# Self-study: an antibody against UPF0235 protein A3J41_02110

The target is UPF0235 protein A3J41_02110, from Bacteria.

Target sequence: MALIIDLKVVTQSGKSMLVLDKSGMLKCFVKAAPEDGKANREVIQIIADCCKISKKQVEIIQGLTSRKKRLVIETEMNYEQLLCKLNGGVQKKIF

Starting antibody Fv, heavy chain (H:) then light chain (L:), each numbered sequentially: VH: EVQLVESGGGLVQPGGSLRLSCAASGFTFDYSEMHWVRKAPGKGLEWVARILPGFGNTRYADSVKGRFTISADTSKNTAYLQMNSLRAEDTAVYYCSREEETWETESYYWGQGTLVTVSS VL: DIQMTQSPSSLSASVGDRVTITCRASQDIGDGLAWYQEKPGKAPKLLIYSATSLQSGVPSRFSGSRSGTDFTLTISSLQPEDFATYYCQQDYDASWTFGQGTKVEIK

Backbone model:
Amino acid sequence: MALIIDLKVVTQSGKSMLVLDKSGMLKCFVKAAPEDGKANREVIQIIADCCKISKKQVEIIQGLTSRKKRLVIETEMNYEQLLCKLNGGVQKKIF
Amino acid sequence: EVQLVESGGGLVQPGGSLRLSCAASGFTFDYSEMHWVRKAPGKGLEWVARILPGFGNTRYADSVKGRFTISADTSKNTAYLQMNSLRAEDTAVYYCSREEETWETESYYWGQGTLVTVSS
Amino acid sequence: DIQMTQSPSSLSASVGDRVTITCRASQDIGDGLAWYQEKPGKAPKLLIYSATSLQSGVPSRFSGSRSGTDFTLTISSLQPEDFATYYCQQDYDASWTFGQGTKVEIK
């Protein structure tokens, strides 16, 4: 099973977390700078931790060098279930 | 629709202070990125600062570090630039800017700018 | 900081000319580059985002391209309203940087 999600990466944020913006956009805040694949590795780690899966089950399939990224996640969860598992900071309750 | 309105510009003596405001409407502020950019007479565009209003995280250009402070009031959807220890070279039109948050388009919204003149 | 080296600093052209303006980034910035048009007394106007994507409402005579760290803005047939100053900007890093600008003047 594969879940495809779109998200926007905000680098050098001082935080490592995935949130759902009030506009409905997933935003992934990372501490890393964008270069040398550092931000991409942190994004993959955040998603893997949120889903409780291996990093090998998360892949950026579009936007390797862009702030807007598309990921494929090897999971049986749908998008709504993923939102329930968000390792959120300050966001409104999904459930 | 997003609107950005800068205010607070004016004439100030060297060593003085001004506070600029950037009032935003038509969008939520919480997880936005807000930027200040300036254009000095006869010079190009220069980035000044960024804030992430929901986190309070800030970044500054080296030319303004220690003198300028960017802040935000999320309840008012307003960003601020506190400018202290002003110098003649800070004379510029100051713009605020933010990115539109849609998947189908990407757009940077810019205000009309507010003029800051630092002169004795 | 990421340095954006823009060239030329100015150029003279006639209506109908093909105009190209280049920016080179000091490091890999992916597609994190935008092109702006600036006219006196006006806020910068976004033309191209993500290196190659045309902003809504911008005429199709404007185009952007990328080769590695080299980026190009092309105006295929210059119009009277296109005499302005053009800037590239990287938004790859949180600390934006701009090229120094290219003034396009009437010949």

Everything said here about structure or binding comes from computation; none of it has been measured.

## The H2 loop and its neighbours

How is the thermodynamic favourability of binding affected by H:leucine 52 to tyrosine together with H:glutamate 101 to leucine?

It is predicted to go down, by a large margin. The template, meaning the best design so far, stays as the starting antibody. There, H:Leu52 in CDR-H2 packs against target Val10, Ser13 and Phe29, while H:Glu101 in CDR-H3 forms salt bridges with target Lys8 and Lys27. The variant's modelled placement is too uncertain to read new contacts. One likely factor is that leucine has no charge to offer those lysines.

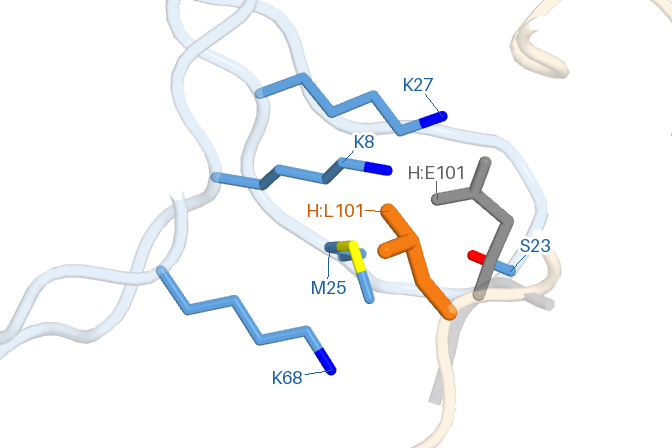
H:glutamate 101 to leucine, laid onto the earlier design's pose, with the old side chain gray, the new one orange and target Lys8, Ser23, Met25, Lys27 and Lys68 blue. The close-ups each come from a single predicted structure, whose polar contacts are dashed; a bond that most other predictions lack is treated as absent in the text.

Is binding lost with H:phenylalanine 55 to alanine and H:asparagine 57 to tyrosine?

Yes, binding is predicted to decline, so the template is unchanged. Both residues sit in CDR-H2. H:Phe55 covers target Lys15, Met17 and Phe29, and the side chain of H:Asn57 hydrogen-bonds to the backbone of target Ser13. No replacement contacts can be trusted in the model. Alanine is probably too small to cover what phenylalanine did, though the tyrosine may share the blame.

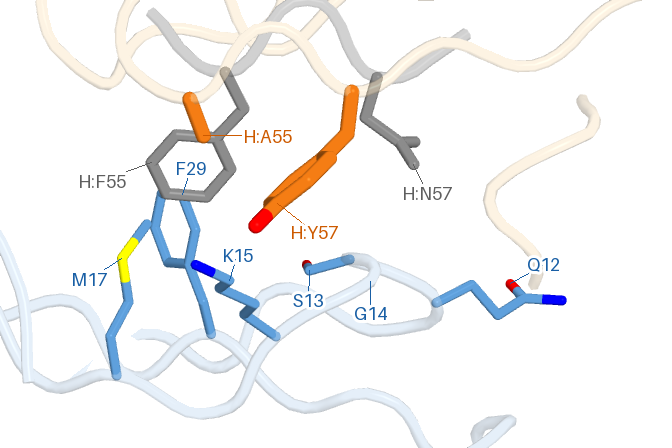
H:phenylalanine 55 to alanine and H:asparagine 57 to tyrosine, near target Gln12, Ser13, Gly14, Lys15, Met17 and Phe29.

I'm curious whether H:threonine 28 to aspartate with L:tyrosine 92 to isoleucine leaves the target bound more firmly than the template does. What would you say?

No, much less firmly, according to the prediction. H:Thr28 in CDR-H1 rests on target Lys22. L:Tyr92 in CDR-L3 packs on target Pro34 and Glu35, and its side chain hydrogen-bonds to their backbone. The variant gives no reliable view of either new residue. Isoleucine cannot make a side-chain hydrogen bond, which may matter here. An aspartate near a lysine looks reasonable on charge alone, so its part in the result is unclear.

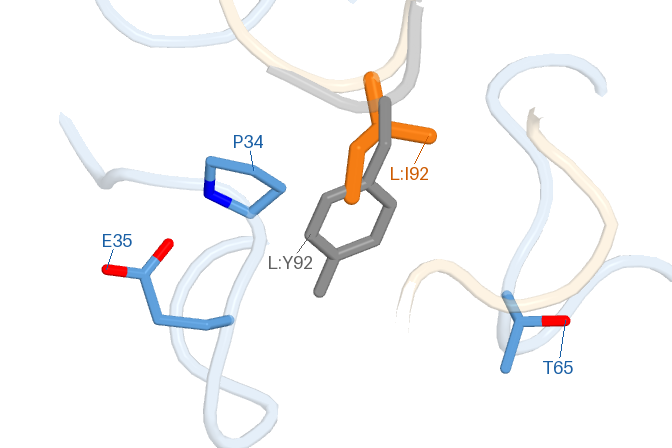
L:tyrosine 92 to isoleucine, laid onto the earlier design's pose, with target Pro34, Glu35 and Thr65.

Relative to the template, is the variant with H:phenylalanine 55 to leucine and L:aspartate 91 to tyrosine a tighter or a looser binder of the target?

Tighter, by prediction, and both substitutions carry forward into the template. H:Leu55 still packs on target Lys15 and Phe29 but gives up Met17. In CDR-L3, L:Asp91 had a salt bridge with target Arg67; L:Tyr91 packs on that arginine instead. H:Glu106 also loses its salt bridge with Arg67. An aromatic ring can sit well against an arginine, which may offset the lost charge pairs, but the two substitutions are not separated.

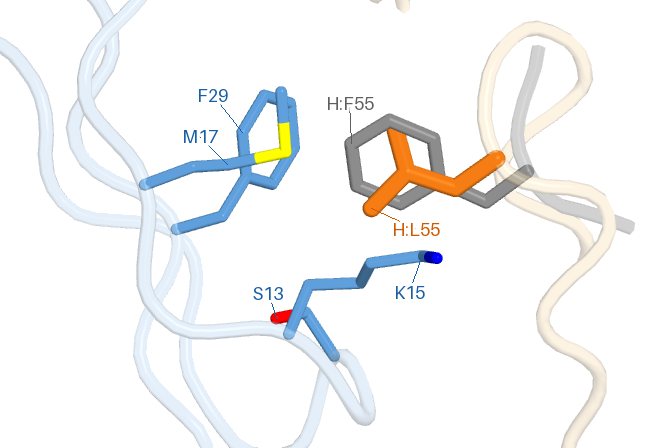
H:phenylalanine 55 to leucine, with target Ser13, Lys15, Met17 and Phe29.

Tighter or looser binding after H:serine 32 to glycine and H:leucine 52 to asparagine?

Looser, and by a wide predicted margin; the template stands. H:Ser32 in CDR-H1 only grazes target Lys27, whereas H:Leu52 packs on Val10, Ser13 and Phe29. The variant's contacts cannot be read with confidence. Asparagine is polar, so it is probably a poor partner for the greasy side chains of Val10 and Phe29.

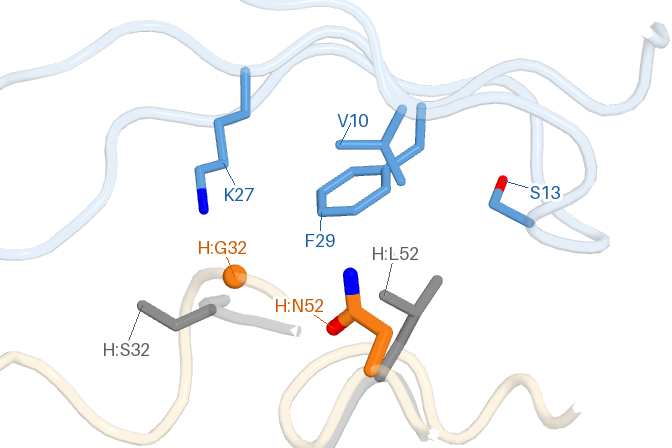
H:leucine 52 to asparagine and H:serine 32 to glycine, laid onto the earlier design's pose, with target Val10, Ser13, Lys27 and Phe29.

## The H1 and H3 loops, with the light chain alongside

If H:threonine 28 to isoleucine and H:leucine 52 to isoleucine were made, would binding to the target suffer?

No, it is predicted to hold about steady, and the template is kept as it was. H:Ile28 touches target Lys22 and Ser23 only lightly. H:Ile52 keeps Ser13 and Phe29 but not Val10, which H:Glu33 now packs against. H:Glu101 trades its salt bridge with target Lys27 for one with Lys68. Isoleucine is as greasy as leucine, which plausibly explains why position 52 tolerates it.

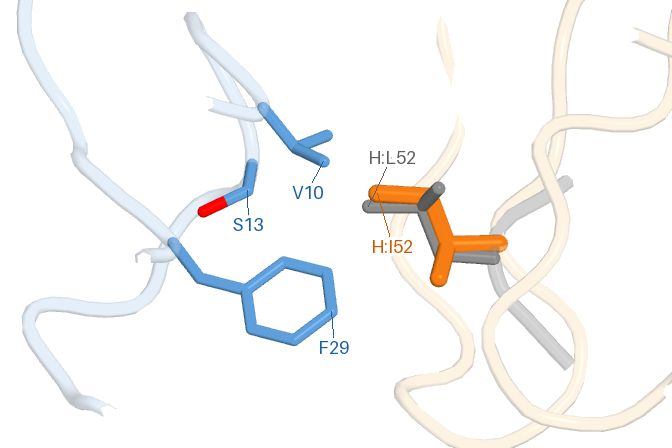
H:leucine 52 to isoleucine, with target Val10, Ser13 and Phe29.

How is the thermodynamic favourability of binding affected by H:arginine 50 to histidine plus L:alanine 94 to valine?

It is predicted to go down, and the template is retained. The side chain of H:Arg50, in CDR-H2, hydrogen-bonds to the backbone of target Thr11 and Gln12; H:His50 holds no steady contact. L:Val94 in CDR-L3 still packs on Gln12 but loses the backbone hydrogen bond that L:Ala94 made to it. H:Leu52 also loses Phe29. Histidine is shorter than arginine and may not reach, though valine could contribute.

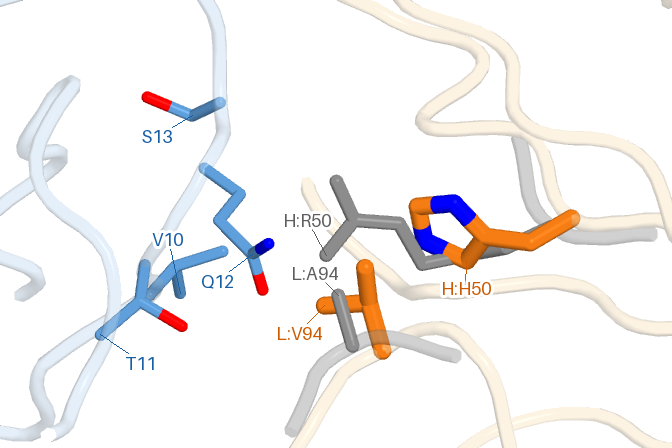
L:alanine 94 to valine and H:arginine 50 to histidine, with target Val10, Thr11, Gln12 and Ser13.

Is binding lost with H:glutamate 99 to lysine and L:aspartate 31 to threonine?

Yes, the model expects a large decline, and the template stays put. H:Glu99 in CDR-H3 forms salt bridges with target Lys8 and Arg67. L:Asp31 in CDR-L1 makes only slight contact with Thr65 and Ser66. Neither new side chain is placed dependably. Lysine would bring positive charge towards two positive target residues, so repulsion is a likely factor.

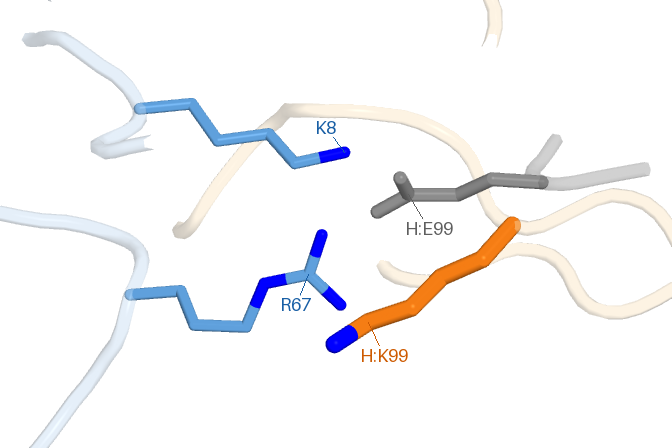
H:glutamate 99 to lysine, laid onto the earlier design's pose, with target Lys8 and Arg67.

Does the variant with H:glutamate 33 to threonine and L:tyrosine 91 to leucine hold the target more firmly than the template does?

No, far less firmly, the prediction says, so neither substitution is kept. Both replaced residues meet target Arg67: H:Glu33, in CDR-H1, through a salt bridge, and L:Tyr91 by packing on it. What the new residues do is too uncertain to describe. Threonine carries no charge to pair with the arginine, which probably hurts, but the leucine was changed in alongside it.

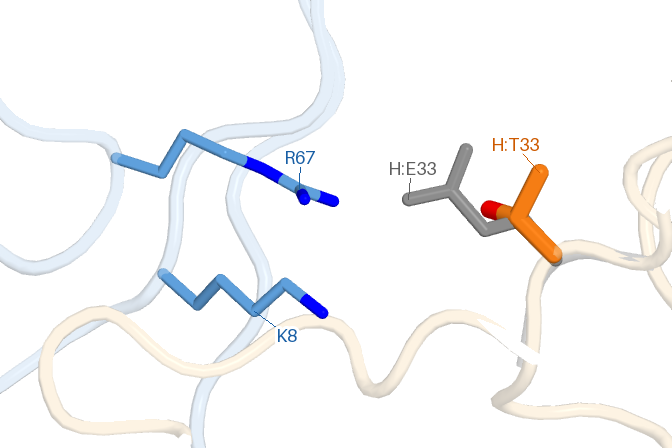
H:glutamate 33 to threonine, laid onto the earlier design's pose, with target Lys8 and Arg67.

Relative to the template, is the variant with H:aspartate 30 to glutamine and H:glutamate 101 to tryptophan a tighter or a looser binder?

Looser, with a large predicted drop; the template does not change. H:Asp30 in CDR-H1 packs on target Asp21 and Lys22, and its side chain hydrogen-bonds to the backbone of Lys22. H:Glu101 has a salt bridge with Lys27, despite lying near the like-charged Asp21. The variant shows no dependable contacts at either position. Tryptophan is neutral and cannot replace that salt bridge, a plausible part of the loss.

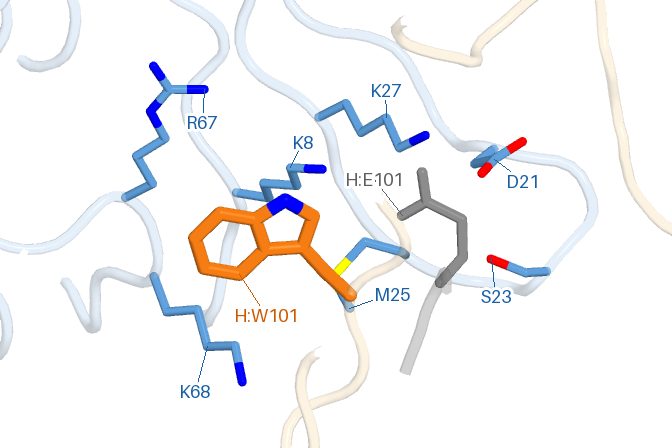
H:glutamate 101 to tryptophan, with target Lys8, Asp21, Ser23, Met25, Lys27, Arg67 and Lys68.

Tighter or looser binding after H:phenylalanine 29 to tyrosine and H:glutamate 99 to aspartate?

Looser, by prediction, so the template survives. H:Phe29 in CDR-H1 barely meets target Lys22, and H:Tyr29 has no steady contact. H:Asp99 keeps the salt bridge with Lys8 but loses the one with Arg67, perhaps because aspartate is the shorter acid. Neighbours rearrange: H:Glu33 gains a salt bridge with Lys8, while H:Glu101 swaps Lys27 for Arg67. Which change drives the decline remains open.

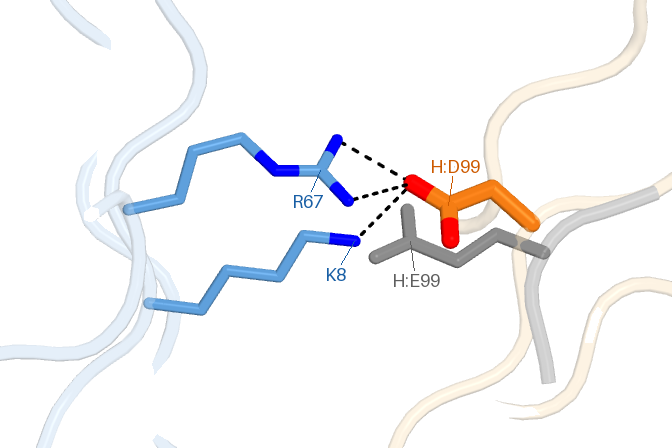
H:glutamate 99 to aspartate, with target Lys8 and Arg67.

## The tip of H2 and the acids of H3

If H:asparagine 57 to glycine and H:glutamate 101 to aspartate were made, would binding suffer?

No, binding is predicted to improve, and both substitutions join the template. H:Gly57 gives up the side-chain hydrogen bond to the backbone of target Ser13 and now only brushes Gln12, Ser13 and Gly14. H:Asp101 keeps the salt bridge with Lys27 and the proximity to Asp21. New hydrogen bonds appear from the backbone of H:Leu55 to that of Gly14, and from the backbone of L:Tyr91 to Arg67. Some contacts with Asp21 and Lys68 disappear. Glycine's small size may let the loop settle closer, but the pair is not separated.

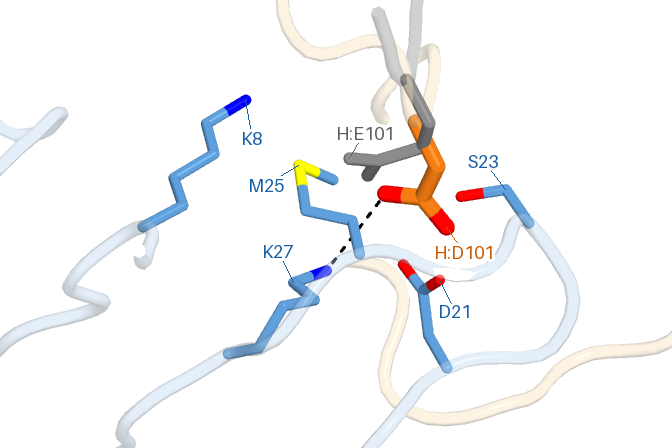
H:glutamate 101 to aspartate, with target Lys8, Asp21, Ser23, Met25 and Lys27.

How is the favourability of binding affected by H:phenylalanine 29 to aspartate and L:glutamine 55 to lysine?

It is predicted to be essentially unaffected, and the template is not updated. H:Phe29 had no steady contact; H:Asp29 forms a salt bridge with target Lys27 while sitting near Asp21. Yet H:Asp101 loses that same salt bridge. L:Gln55 in CDR-L2 has no steady contact before or after becoming lysine. The likely reading is that one acid has merely replaced another at Lys27.

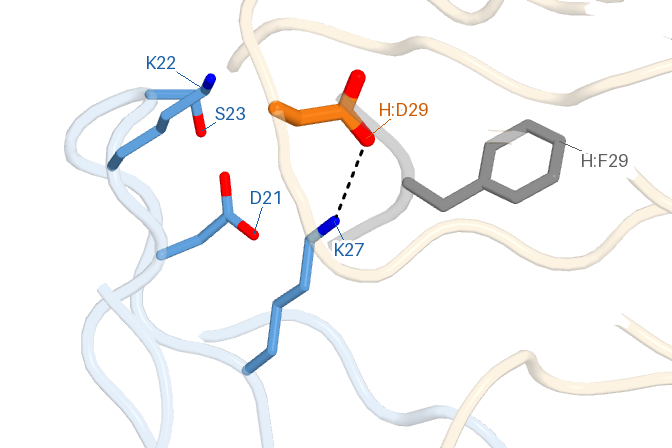
H:phenylalanine 29 to aspartate, the old binder laid onto the new pose, with target Asp21, Lys22, Ser23 and Lys27.

Is binding lost with H:leucine 52 to isoleucine and H:glycine 54 to lysine?

No, the model predicts a gain, and both substitutions enter the template. H:Ile52 packs on the same target residues as H:Leu52: Val10, Ser13 and Phe29. H:Gly54, also in CDR-H2, barely met Lys15, and H:Lys54 has no steady contact. Elsewhere H:Thr28 packs on Lys22, H:Glu33 on Val10 and H:Asp101 on Ser23, while the backbone bond between H:Leu55 and Gly14 is lost. The contacts do not show which substitution helps.

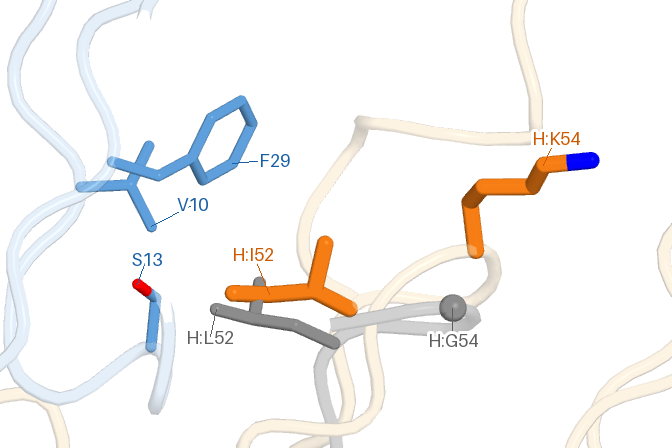
H:leucine 52 to isoleucine and H:glycine 54 to lysine, with target Val10, Ser13 and Phe29.

Would H:leucine 55 to histidine with H:glutamate 99 to serine leave the target bound more firmly than the template does?

No, much less firmly, by prediction; the template remains. H:His55 packs on the same target Lys15, Met17 and Phe29 as the leucine did. H:Ser99, by contrast, has no steady contact, where H:Glu99 packed on Lys8 and formed a salt bridge with it. Losing that charge pair is the more visible damage, though histidine's polarity could also count against it.

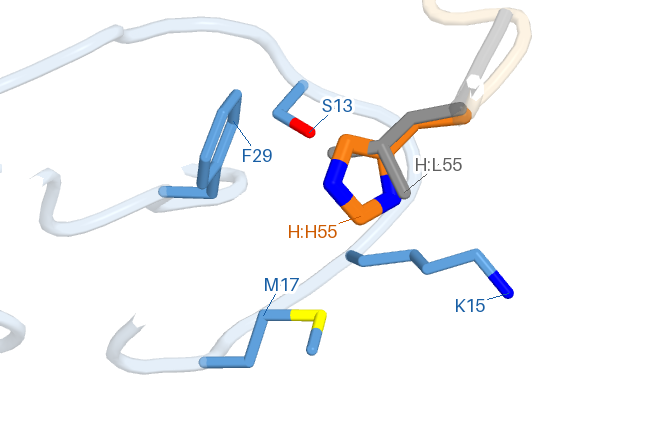
H:leucine 55 to histidine, with target Ser13, Lys15, Met17 and Phe29.

## H2 and the light chain's third loop

Relative to the template, is the variant with H:glycine 57 to leucine and L:aspartate 93 to serine a tighter or a looser binder?

Looser, by a large predicted margin, so both are dropped. H:Leu57 does gain packing on target Ser13 and Lys15, and L:Ser93 hydrogen-bonds to Gln12, where L:Asp93 sat near the like-charged Glu35. But H:Glu33 loses its salt bridge with Arg67 and its packing on Val10, and H:Arg50 loses its hydrogen bond to the backbone of Gln12. The bulk of leucine may push the loop out of place.

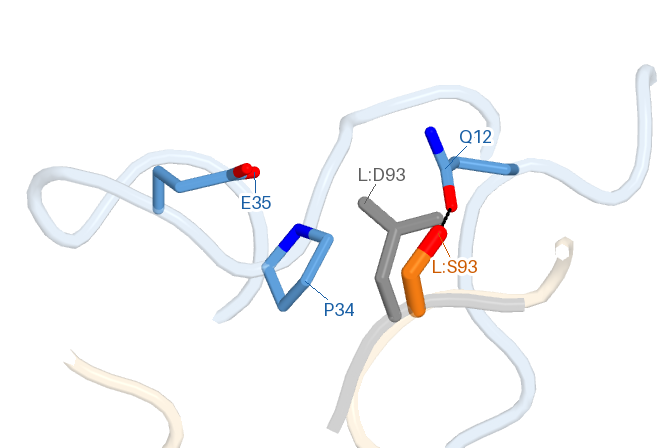
L:aspartate 93 to serine, with target Gln12, Pro34 and Glu35.

Tighter or looser binding after H:arginine 59 to leucine and L:tyrosine 92 to methionine?

Looser, the prediction says, and the template holds. H:Leu59 packs on target Gln12 just as H:Arg59 did. L:Met92 still packs on Pro34 but loses Glu35 and the side-chain hydrogen bond to the backbone of Pro34. L:Ala94 also loses its backbone hydrogen bond to Gln12. Methionine cannot supply tyrosine's hydrogen bond, a likely contributor.

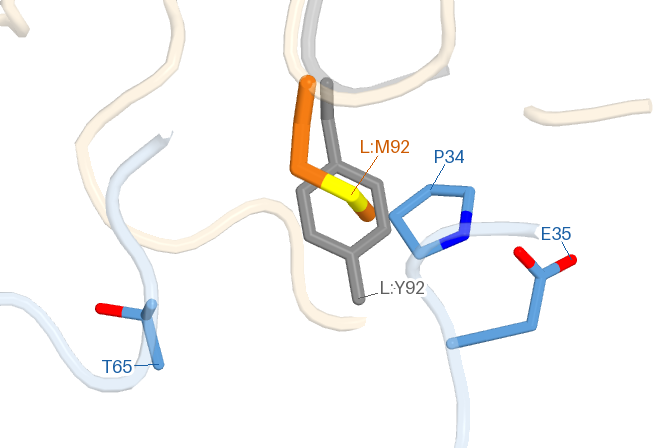
L:tyrosine 92 to methionine, with target Pro34, Glu35 and Thr65.

If H:arginine 50 to tyrosine and L:alanine 94 to proline were made, would binding to the target suffer?

Yes, badly, according to the prediction, and the template is left alone. H:Arg50 reaches the backbone of target Thr11 and Gln12 with its side chain, and L:Ala94 packs on Gln12 and hydrogen-bonds to it through its backbone. Neither replacement settles into a trustworthy position. Tyrosine lacks arginine's long, charged side chain, which may be part of the problem.

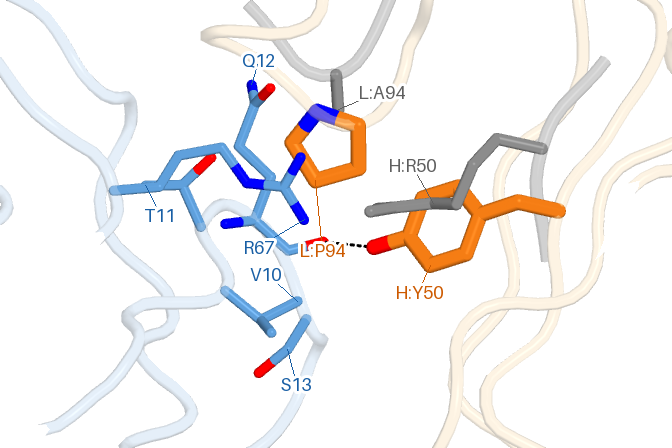
H:arginine 50 to tyrosine and L:alanine 94 to proline, with target Val10, Thr11, Gln12, Ser13 and Arg67.

## What this target wants from a binder

The best design overall is the last template. It differs from the start by H:leucine 52 to isoleucine, H:glycine 54 to lysine, H:phenylalanine 55 to leucine, H:asparagine 57 to glycine, H:glutamate 101 to aspartate and L:aspartate 91 to tyrosine, and it is predicted to bind far better.

Final design: VH: EVQLVESGGGLVQPGGSLRLSCAASGFTFDYSEMHWVRKAPGKGLEWVARIIPKLGGTRYADSVKGRFTISADTSKNTAYLQMNSLRAEDTAVYYCSREEDTWETESYYWGQGTLVTVSS VL: DIQMTQSPSSLSASVGDRVTITCRASQDIGDGLAWYQEKPGKAPKLLIYSATSLQSGVPSRFSGSRSGTDFTLTISSLQPEDFATYYCQQYYDASWTFGQGTKVEIK

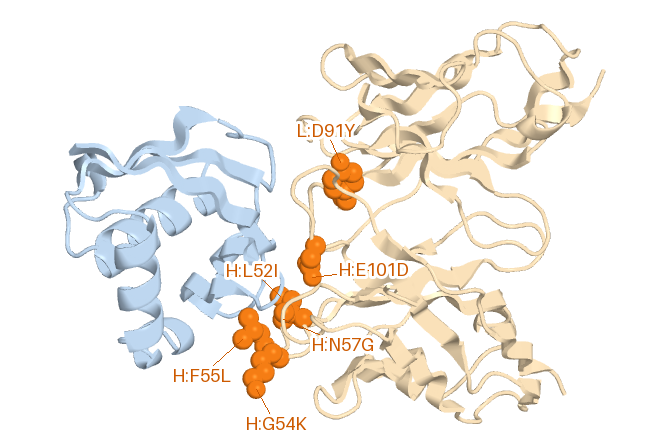
The whole final complex, with the target pale blue, the binder pale orange and the side chains that differ from the start shown as orange spheres.

Because substitutions were always made in pairs, these lessons are what the predictions favor, not proven rules.

The target offers a greasy patch, Val10, Met17 and Phe29. Position H:52 favors a branched greasy side chain: leucine and isoleucine serve, while the variants with tyrosine or asparagine fare far worse. H:55 favors leucine; the variants with alanine or histidine lose ground.

Around that patch lie positive residues that call for acids. Keep glutamate at H:99 for Lys8, since lysine, serine and even aspartate all appear in weaker variants. Keep an acid at H:101 for Lys27; aspartate works, while leucine and tryptophan come with large losses. Glutamate at H:33 pairs with Arg67, and its one replacement, threonine, appears in a much weaker variant.

Hydrogen bonds to the target's backbone matter too. H:50 favors arginine, for Thr11 and Gln12, over histidine or tyrosine. L:92 favors tyrosine, for Pro34, over isoleucine or methionine. L:94 favors alanine, beside Gln12, over valine or proline.

Finally, leave room at H:57: glycine sits in the best design, while the tyrosine and leucine variants decline. Avoid bulk there, positive charge facing Lys8 and Arg67, and neutral side chains where an acid meets a lysine.